# Editing a minibinder against UDP-glucose 6-dehydrogenase

The target was UDP-glucose 6-dehydrogenase.

Target sequence: MKISIIGSGFVGTAIGKGLKALGNEVIFYDVVDKNLPNFTFTKDINHAIESSNISFICVPTPTTPEGIDLSYIKEAAKNIGEVLSKKEDYHLVVVKSTVVSGTTEDVVIPILEKNSGKKAGSEIGVCMNPEFLTKISGSWSEAEEGTKKDFFTEDRIVIGEYDKKSGDILEELYKPLNKPIFRVDLRTAEMIKYASNCMLAAKISYWNEIFLICKELGIDSQEVANIVGLDPRIGKYGTVHGKAFGGKCLPKDLKAFISFAEKYRNVRLLKAVDDINEEMKKRYGVRE

Starting binder sequence: GEEARLRRELDALIAQVAEAIKSLSEEDQRFYRQFLNVARNAKPDAYRHQVRAVRDVLAEVRAM

Modelled complex:
Amino acid sequence: MKISIIGSGFVGTAIGKGLKALGNEVIFYDVVDKNLPNFTFTKDINHAIESSNISFICVPTPTTPEGIDLSYIKEAAKNIGEVLSKKEDYHLVVVKSTVVSGTTEDVVIPILEKNSGKKAGSEIGVCMNPEFLTKISGSWSEAEEGTKKDFFTEDRIVIGEYDKKSGDILEELYKPLNKPIFRVDLRTAEMIKYASNCMLAAKISYWNEIFLICKELGIDSQEVANIVGLDPRIGKYGTVHGKAFGGKCLPKDLKAFISFAEKYRNVRLLKAVDDINEEMKKRYGVRE
Amino acid sequence: GEEARLRRELDALIAQVAEAIKSLSEEDQRFYRQFLNVARNAKPDAYRHQVRAVRDVLAEVRAM
Repeated sequence: MKISIIGSGFVGTAIGKGLKALGNEVIFYDVVDKNLPNFTFTKDINHAIESSNISFICVPTPTTPEGIDLSYIKEAAKNIGEVLSKKEDYHLVVVKSTVVSGTTEDVVIPILEKNSGKKAGSEIGVCMNPEFLTKISGSWSEAEEGTKKDFFTEDRIVIGEYDKKSGDILEELYKPLNKPIFRVDLRTAEMIKYASNCMLAAKISYWNEIFLICKELGIDSQEVANIVGLDPRIGKYGTVHGKAFGGKCLPKDLKAFISFAEKYRNVRLLKAVDDINEEMKKRYGVRE
Repeated sequence: GEEARLRRELDALIAQVAEAIKSLSEEDQRFYRQFLNVARNAKPDAYRHQVRAVRDVLAEVRAM
């Protein structure tokens, strides 16, 4: 299949390289030059979209004090829509960027339709396809190398589909990985990503709170965590502790989800997770 | 039959890629080893696809 990657940061590079290795034609796009010497790259979004039938939106979604910043998503959708207004062929647009539930259906699709003059479903395919890659070089468990998740080692594939046709195309693209594929609606796919990242953050903050208590009692919290983590119902993720979680994903995704979810209820547990992490950041620094 | 022939071809290509990647960085070797694991675990209905994909990867690695 012919694929364009819109936004060539960590996620976009990982996805594009993996899809190319599976036998697809891949063109990378970014607004800035990227060091991709063995791959096709362009700064011309018209060329990227015209050369492909499937586009993955992998642009940043940073978190501000006001919540998730969708400006890059909106701009990508606008630019894609404008190019699609001049294309006759069906084109699948896949949102890969982490976005709050409802974003693909309520923000991306209307922008695509407005700027293309086309309808989602019959003329434009739309999927939401979250990623579960690990970027952190240090492990939050003492478990060994089997915990790093990359394009080929993800446990399962989640396809949020606008309609059956869009899901069928994306499923065919991922079939060579021979992983469990789950087809869900767009909003469910967006929520699965946040539920996953928030649970990972919760496990880290739990062990950091146990660490703070153990420090007051003169108990070796790492010994406690290592023994407790042997129970497979609990597991070892987060049992390495003593610093705040950092990096580009967990802090921003936790804060973005809290901001979004506050519209629906008082988010007590996840606020506590964030509060503990902010305390750990101030007292002991960040583990990247 | 034909299935067994494709399996043998796939295994031979996998072995050639595994040898060719030894000159690459450790990060690139890890990437290609994980790709080869996917190819190695292919079901019979994916053999033709994986033969093409692994052959293309071999050509790319040798050109690096």

All structures and binding effects described here were predicted by computation, and none is an experimental finding.

## Phe31Met

The interface with the target after Phe31Met was predicted to be less stable. In the starting design, which served as the first baseline, Phe31 on the binder's second helix rested against target Lys17, Gly18, Ala21 and Phe152. The mutant could not be placed reliably on the target. Methionine is also hydrophobic, but its flexible chain may have been a poor substitute for a broad, rigid ring. The edit was dropped.

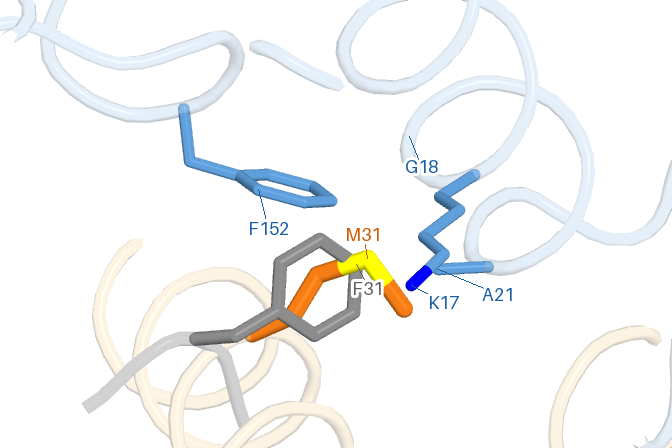
Phe31Met, with the old side chain in gray, the new one in orange, and target Lys17, Gly18, Ala21 and Phe152 in blue. The close-ups each come from a single predicted structure, whose polar contacts are dashed; a bond that most other predictions lack is treated as absent in the text.

## Phe31Glu and Lys43Leu

For the mutant with Phe31Glu and Lys43Leu, predicted binding deteriorated. The first edit put a negative charge in place of the ring, and the second changed a binder loop residue that only grazed target Asn178. No dependable bound arrangement emerged. Loss of the ring's packing was a plausible cause, although the two effects could not be separated. Neither edit was kept.

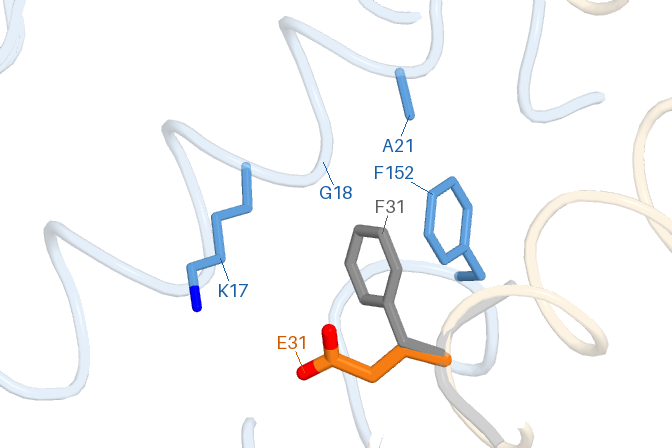
Phe31Glu, overlaid on the earlier design's pose, with target Lys17, Gly18, Ala21 and Phe152.

## Gln50Trp

Gln50Trp was expected to improve binding greatly. Gln50, on the binder's third helix, had hardly reached target Pro176, whereas tryptophan lay against both Leu22 and Pro176 of the target. Binder Phe35 and Ala53 gave up their packing on Leu22, so the large indole ring probably covered this nonpolar patch better than they had. This mutant became the baseline.

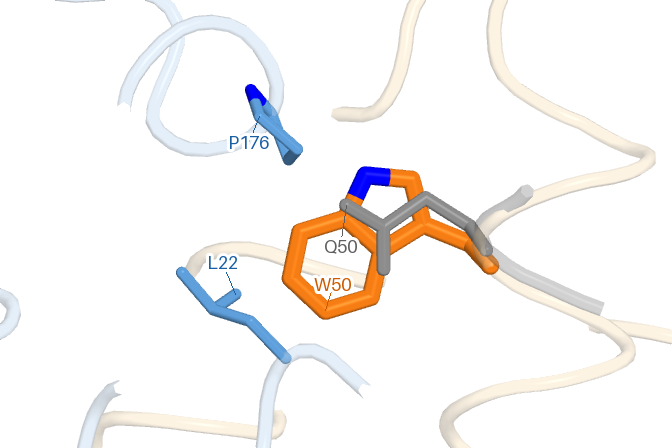
Gln50Trp beside target Leu22 and Pro176.

## Ala53Leu

For the Ala53Leu mutant, the modelled interface held about as well as the baseline's. Alanine on the binder's third helix had only brushed target Ala21 and Leu22, and the longer leucine packed against Leu22. However, binder His49 lost its hydrogen bond to the Leu22 backbone, and binder Val57 lost its packing on Ala21. The gain and losses may have cancelled, and Ala53 stayed.

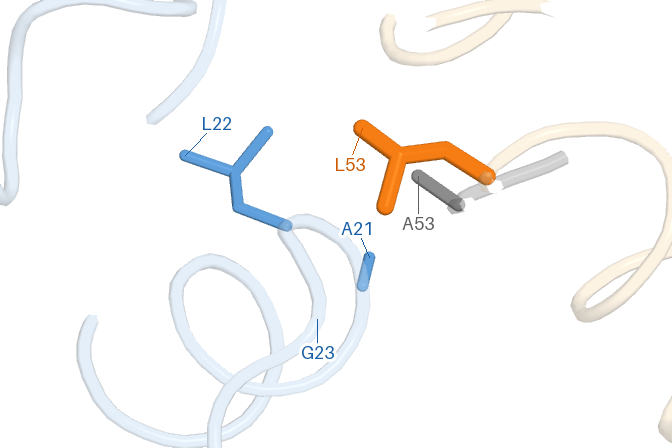
Ala53Leu with target Ala21, Leu22 and Gly23.

## Phe31Asp

As for Phe31Asp, the binder ended up with far worse predicted binding. The baseline's ring lay on target Lys17, Gly18 and Phe152, while the mutant's position on the target was uncertain. Aspartate is short and costly to remove from water, which probably made it unsuitable here despite the nearby lysine. The baseline was unchanged.

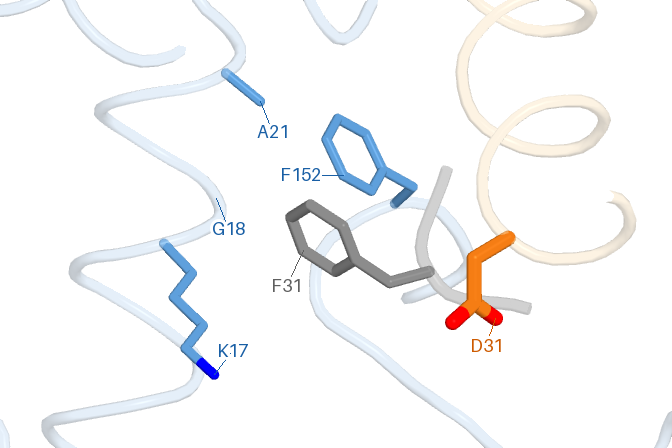
Phe31Asp with target Lys17, Gly18, Ala21 and Phe152.

## Phe35Val

Bearing Phe35Val, the binder was computed to bind with roughly unchanged strength. Valine on the second helix still contacted target Ala21 and Phe152, suggesting that a ring was dispensable here.

Elsewhere, binder Gln34 and Trp50 gained hydrogen bonds to target Asp150 and the Pro176 backbone, respectively, and binder Lys43 settled against target Asn178. Packing was lost between binder Phe31 and target Gly18, binder Gln34 and target Phe152, and binder Val57 and target Ala21. The edit was not carried forward.

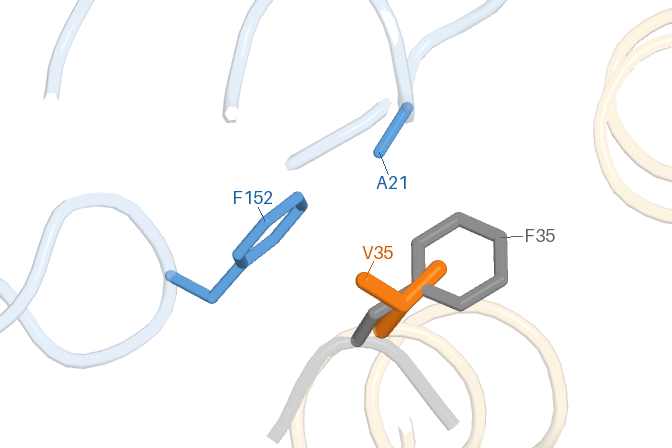
Phe35Val next to target Ala21 and Phe152.

## Phe35Tyr and Val57Glu

After Phe35Tyr and Val57Glu, the modelled interface was about as stable as before. Tyrosine preserved the packing on target Ala21 and Phe152 and added a hydrogen bond to the Ala21 backbone. Glutamate on the third helix touched Ala21 as valine had, and binder Lys43 gained contact with target Asn178. A new hydrogen bond often just replaces one to water, though the edits might also have offset each other. Both were set aside.

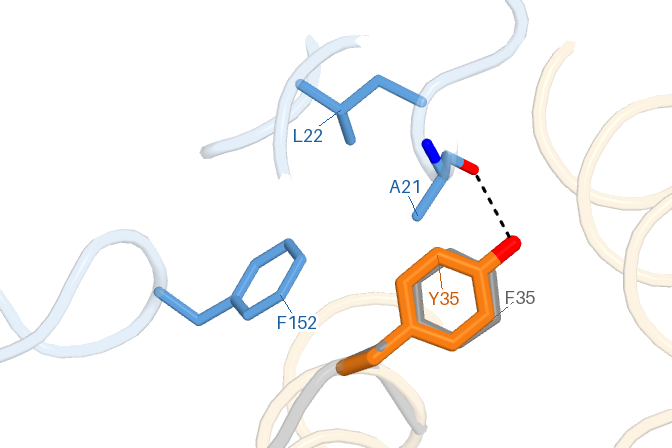
Phe35Tyr with target Ala21, Leu22 and Phe152.

## Ala46Tyr

For the Ala46Tyr mutant, predicted binding improved. Ala46, in a binder loop, had made no lasting contact with the target. Tyrosine reached target Lys175 and Pro176, whose hydrocarbon portions offer a good surface for an aromatic ring. Binder Lys43 also packed against target Asn178, and binder Trp50 formed a hydrogen bond to the Pro176 backbone. The benefit probably came from enlarging the interface, and the baseline now carried Tyr46 and Trp50.

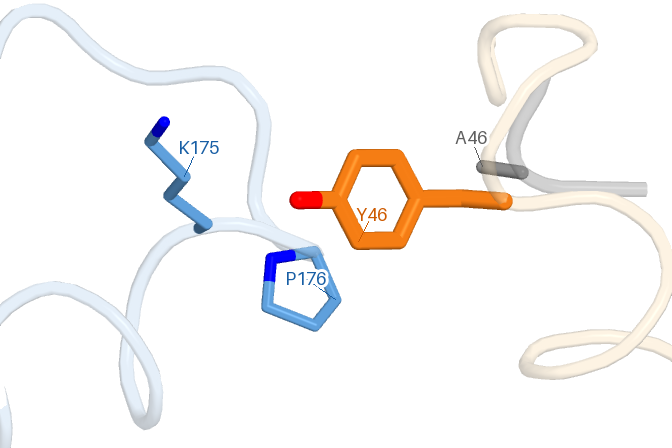
Ala46Tyr beside target Lys175 and Pro176.

## Gln34Tyr

Gln34Tyr was expected to leave binding much as it was. Glutamine on the binder's second helix lay against target Thr153, and tyrosine kept that contact while extending to target Asp150. Both are polar loop residues, so covering them with a ring may have offered little hydrophobic benefit. The baseline kept Gln34.

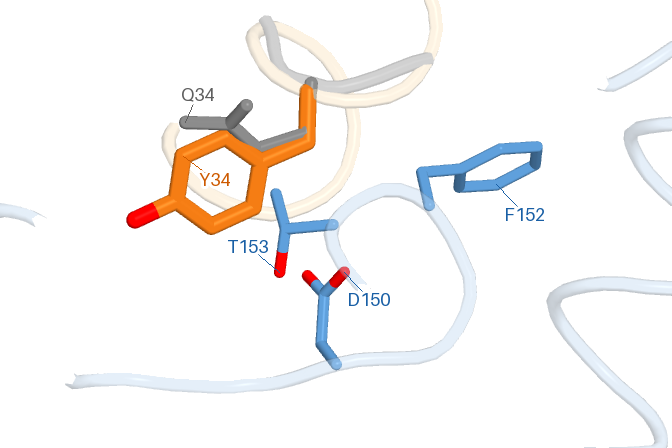
Gln34Tyr with target Asp150, Phe152 and Thr153.

## Phe35Ile and Tyr46Glu

For the mutant with Phe35Ile and Tyr46Glu, the interface was predicted to hold far worse. Binder Phe35 had contacted target Ala21 and Phe152, and binder Tyr46 had covered target Lys175 and Pro176, but the new complex was too uncertain to interpret. Since valine had been tolerated at position 35, suspicion fell more on exchanging the Tyr46 ring for a charge. Neither edit was tested alone, however, and both were discarded.

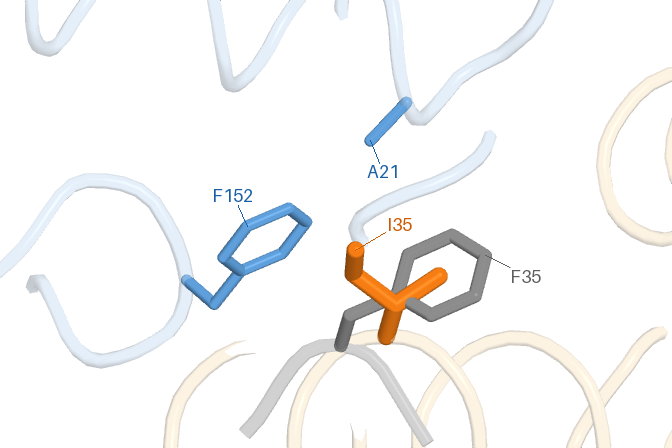
Phe35Ile near target Ala21 and Phe152.

## Asp45Glu

As for Asp45Glu, the binder ended up with about the same predicted binding. Neither side chain at this binder loop position engaged the target consistently. Adding a methylene group while keeping the charge presumably changed little at the interface, and the baseline stood.

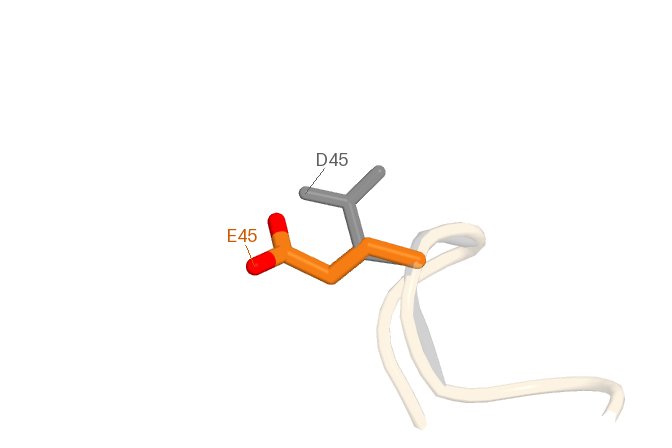
Asp45Glu, with no target residue close enough to be drawn.

## Phe31Leu

Bearing Phe31Leu, the binder was predicted to bind much less strongly. Leucine still touched target Lys17 and Phe152, but it lost the ring's contacts with target Gly18 and Ala21, and the binder shifted on the target. Small residues such as glycine and alanine can leave a shallow hollow on a helix, which a flat ring probably filled better than a branched chain. Phe31 was retained.

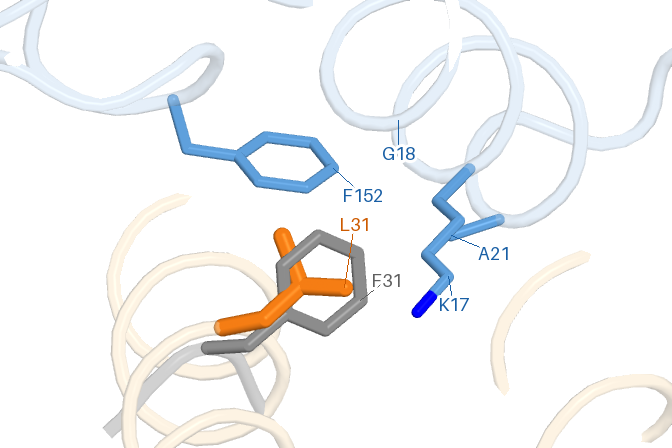
Phe31Leu with target Lys17, Gly18, Ala21 and Phe152.

## Lys43Ser

The interface after Lys43Ser was computed to be about as stable as before. Lysine in the binder loop had rested on target Asn178, which the shorter serine only skimmed. Meanwhile, the backbone of binder Asn41 gained a hydrogen bond to Asn178. Either that bond compensated or the lysine contact had been worth little. The edit was not adopted.

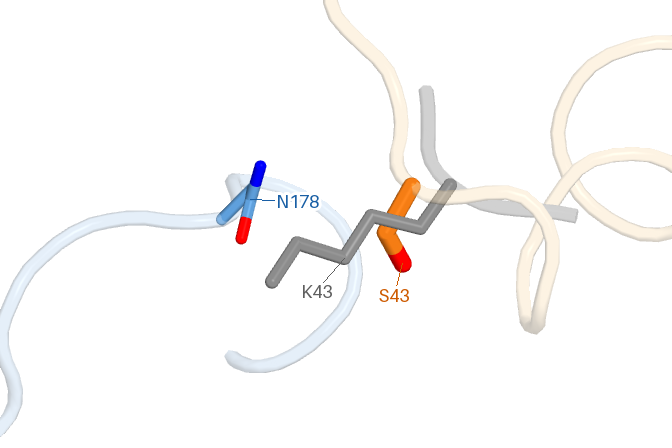
Lys43Ser beside target Asn178.

## His49Ile

For the His49Ile mutant, modelled binding deteriorated. Histidine on the binder's third helix had hydrogen-bonded to the backbone of target Leu22 and leaned on target Pro176. Isoleucine kept only the Pro176 contact. Losing the link to Leu22 with nothing in its place may have outweighed a new hydrogen bond between binder Gln34 and target Asp150. The baseline stayed as it was.

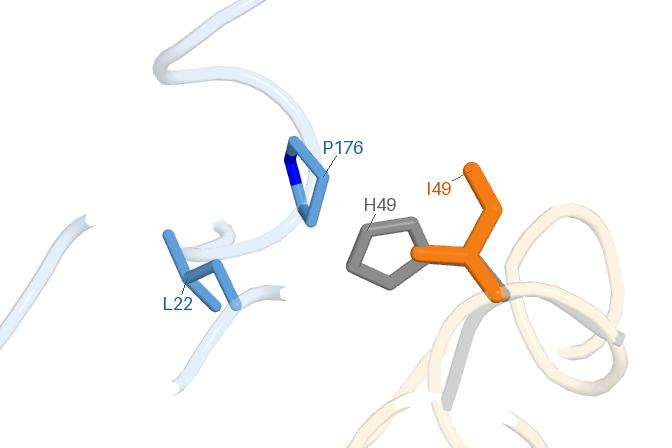
His49Ile with target Leu22 and Pro176.

## Phe31Ile and Phe35Trp

Together, Phe31Ile and Phe35Trp were expected to weaken binding severely. Both binder phenylalanines had lain against target Ala21 and Phe152, with Phe31 also reaching target Lys17 and Gly18. The mutant had no well-defined placement. The result fitted the earlier losses on replacing Phe31, although crowding by the bulky tryptophan could also have contributed. Both edits were dropped.

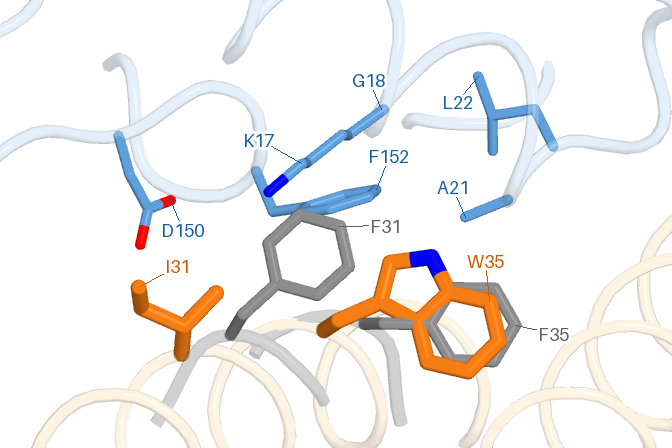
Phe31Ile and Phe35Trp with target Lys17, Gly18, Ala21, Leu22, Asp150 and Phe152.

## Gln34Asn and His49Phe

For the mutant with Gln34Asn and His49Phe, the interface was predicted to hold better. Asparagine kept glutamine's contact with target Thr153 and added packing and a hydrogen bond to target Asp150. Phenylalanine gave up histidine's hydrogen bond to the target Leu22 backbone, but packed against Leu22 as well as Pro176.

Unlike isoleucine, then, phenylalanine stayed in touch with Leu22, suggesting that reaching this residue mattered more than the particular bond. Neither edit could be credited separately, and both entered the baseline.

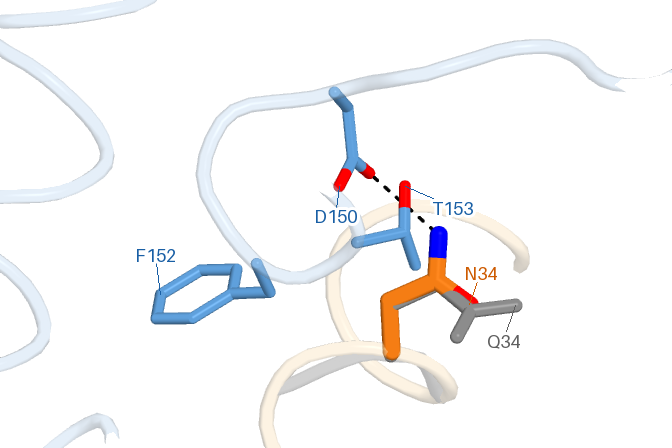
Gln34Asn with target Asp150, Phe152 and Thr153.

## Phe31Met and Ala53Arg

With Phe31Met and Ala53Arg, the binder ended up with worse predicted binding. Methionine contacted target Lys17 and Phe152 but missed Gly18. Arginine reached target Leu22 and Gly23, where alanine had merely grazed target Ala21.

Binder Asp28 gained a salt bridge to target Lys17, and binder Arg30 no longer sat close to the like charge of target Lys148. Against that, binder Tyr46 and Phe49 lost their packing on target Lys175 and Leu22, respectively. The lost packing plausibly outweighed the better charge pairing. Phe31Met had already been unfavorable alone, while the part played by Ala53Arg remained unclear. Neither was kept.

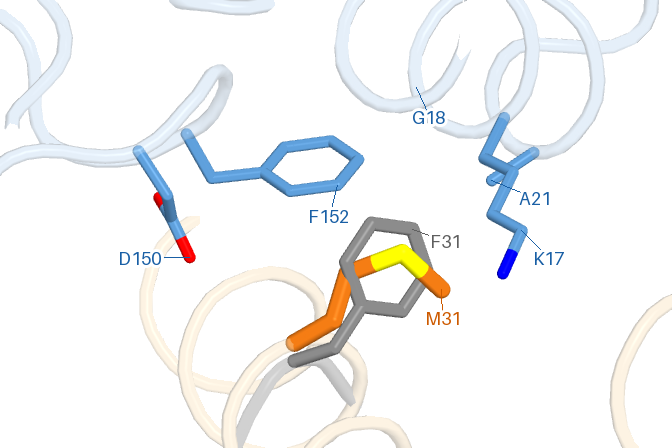
Phe31Met with target Lys17, Gly18, Ala21, Asp150 and Phe152.

## The design with Gln34Asn, Ala46Tyr, His49Phe and Gln50Trp

The best design overall carried these four edits. It was predicted to bind far better than the starting design, and its interface was modelled with confidence.

Final binder sequence: GEEARLRRELDALIAQVAEAIKSLSEEDQRFYRNFLNVARNAKPDYYRFWVRAVRDVLAEVRAM

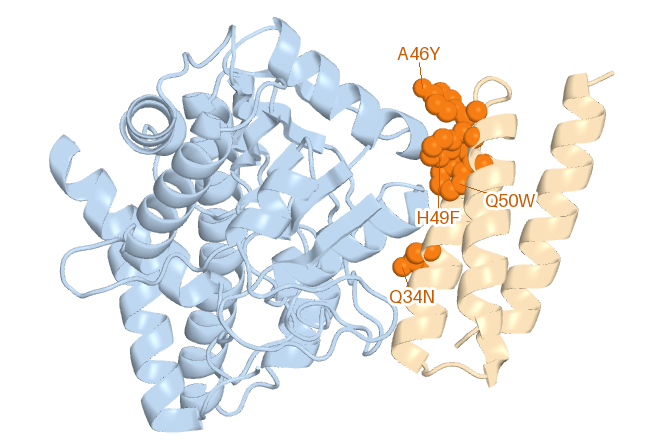
The whole final complex, with the target in pale blue, the binder in pale orange, and side chains that differ from the start as orange spheres.

## What the predictions favored

The predictions favored phenylalanine at binder position 31, set against target Lys17, Gly18 and Phe152. Every mutant that replaced it fared worse, whether the substitute was acidic or aliphatic, though no other aromatic residue was tried. Nearby, binder position 35 was more forgiving and accepted valine or, in a paired edit, tyrosine.

They also favored aromatic side chains around target Leu22, Lys175 and Pro176. Binder Trp50 brought a large predicted gain, and Tyr46 a further one. Binder position 49 seemed to need a side chain that reached both Leu22 and Pro176. Phenylalanine there was favored together with binder Asn34, a small polar partner for target Asp150 and Thr153.

The final interface also retained binder Val38 against target Phe152 and Leu177, and a salt bridge from binder Glu60 to target Lys20, but their importance was untested. The single edits at binder positions 43, 45 and 53 made little difference.

The changes to avoid, by these predictions, were removing the Phe31 ring, leaving position 49 out of reach of target Leu22 and, less certainly, putting an acid at position 46. Extra hydrogen bonds or salt bridges did not assure a gain, and the best-supported choice was broad aromatic packing on the target's nonpolar patches.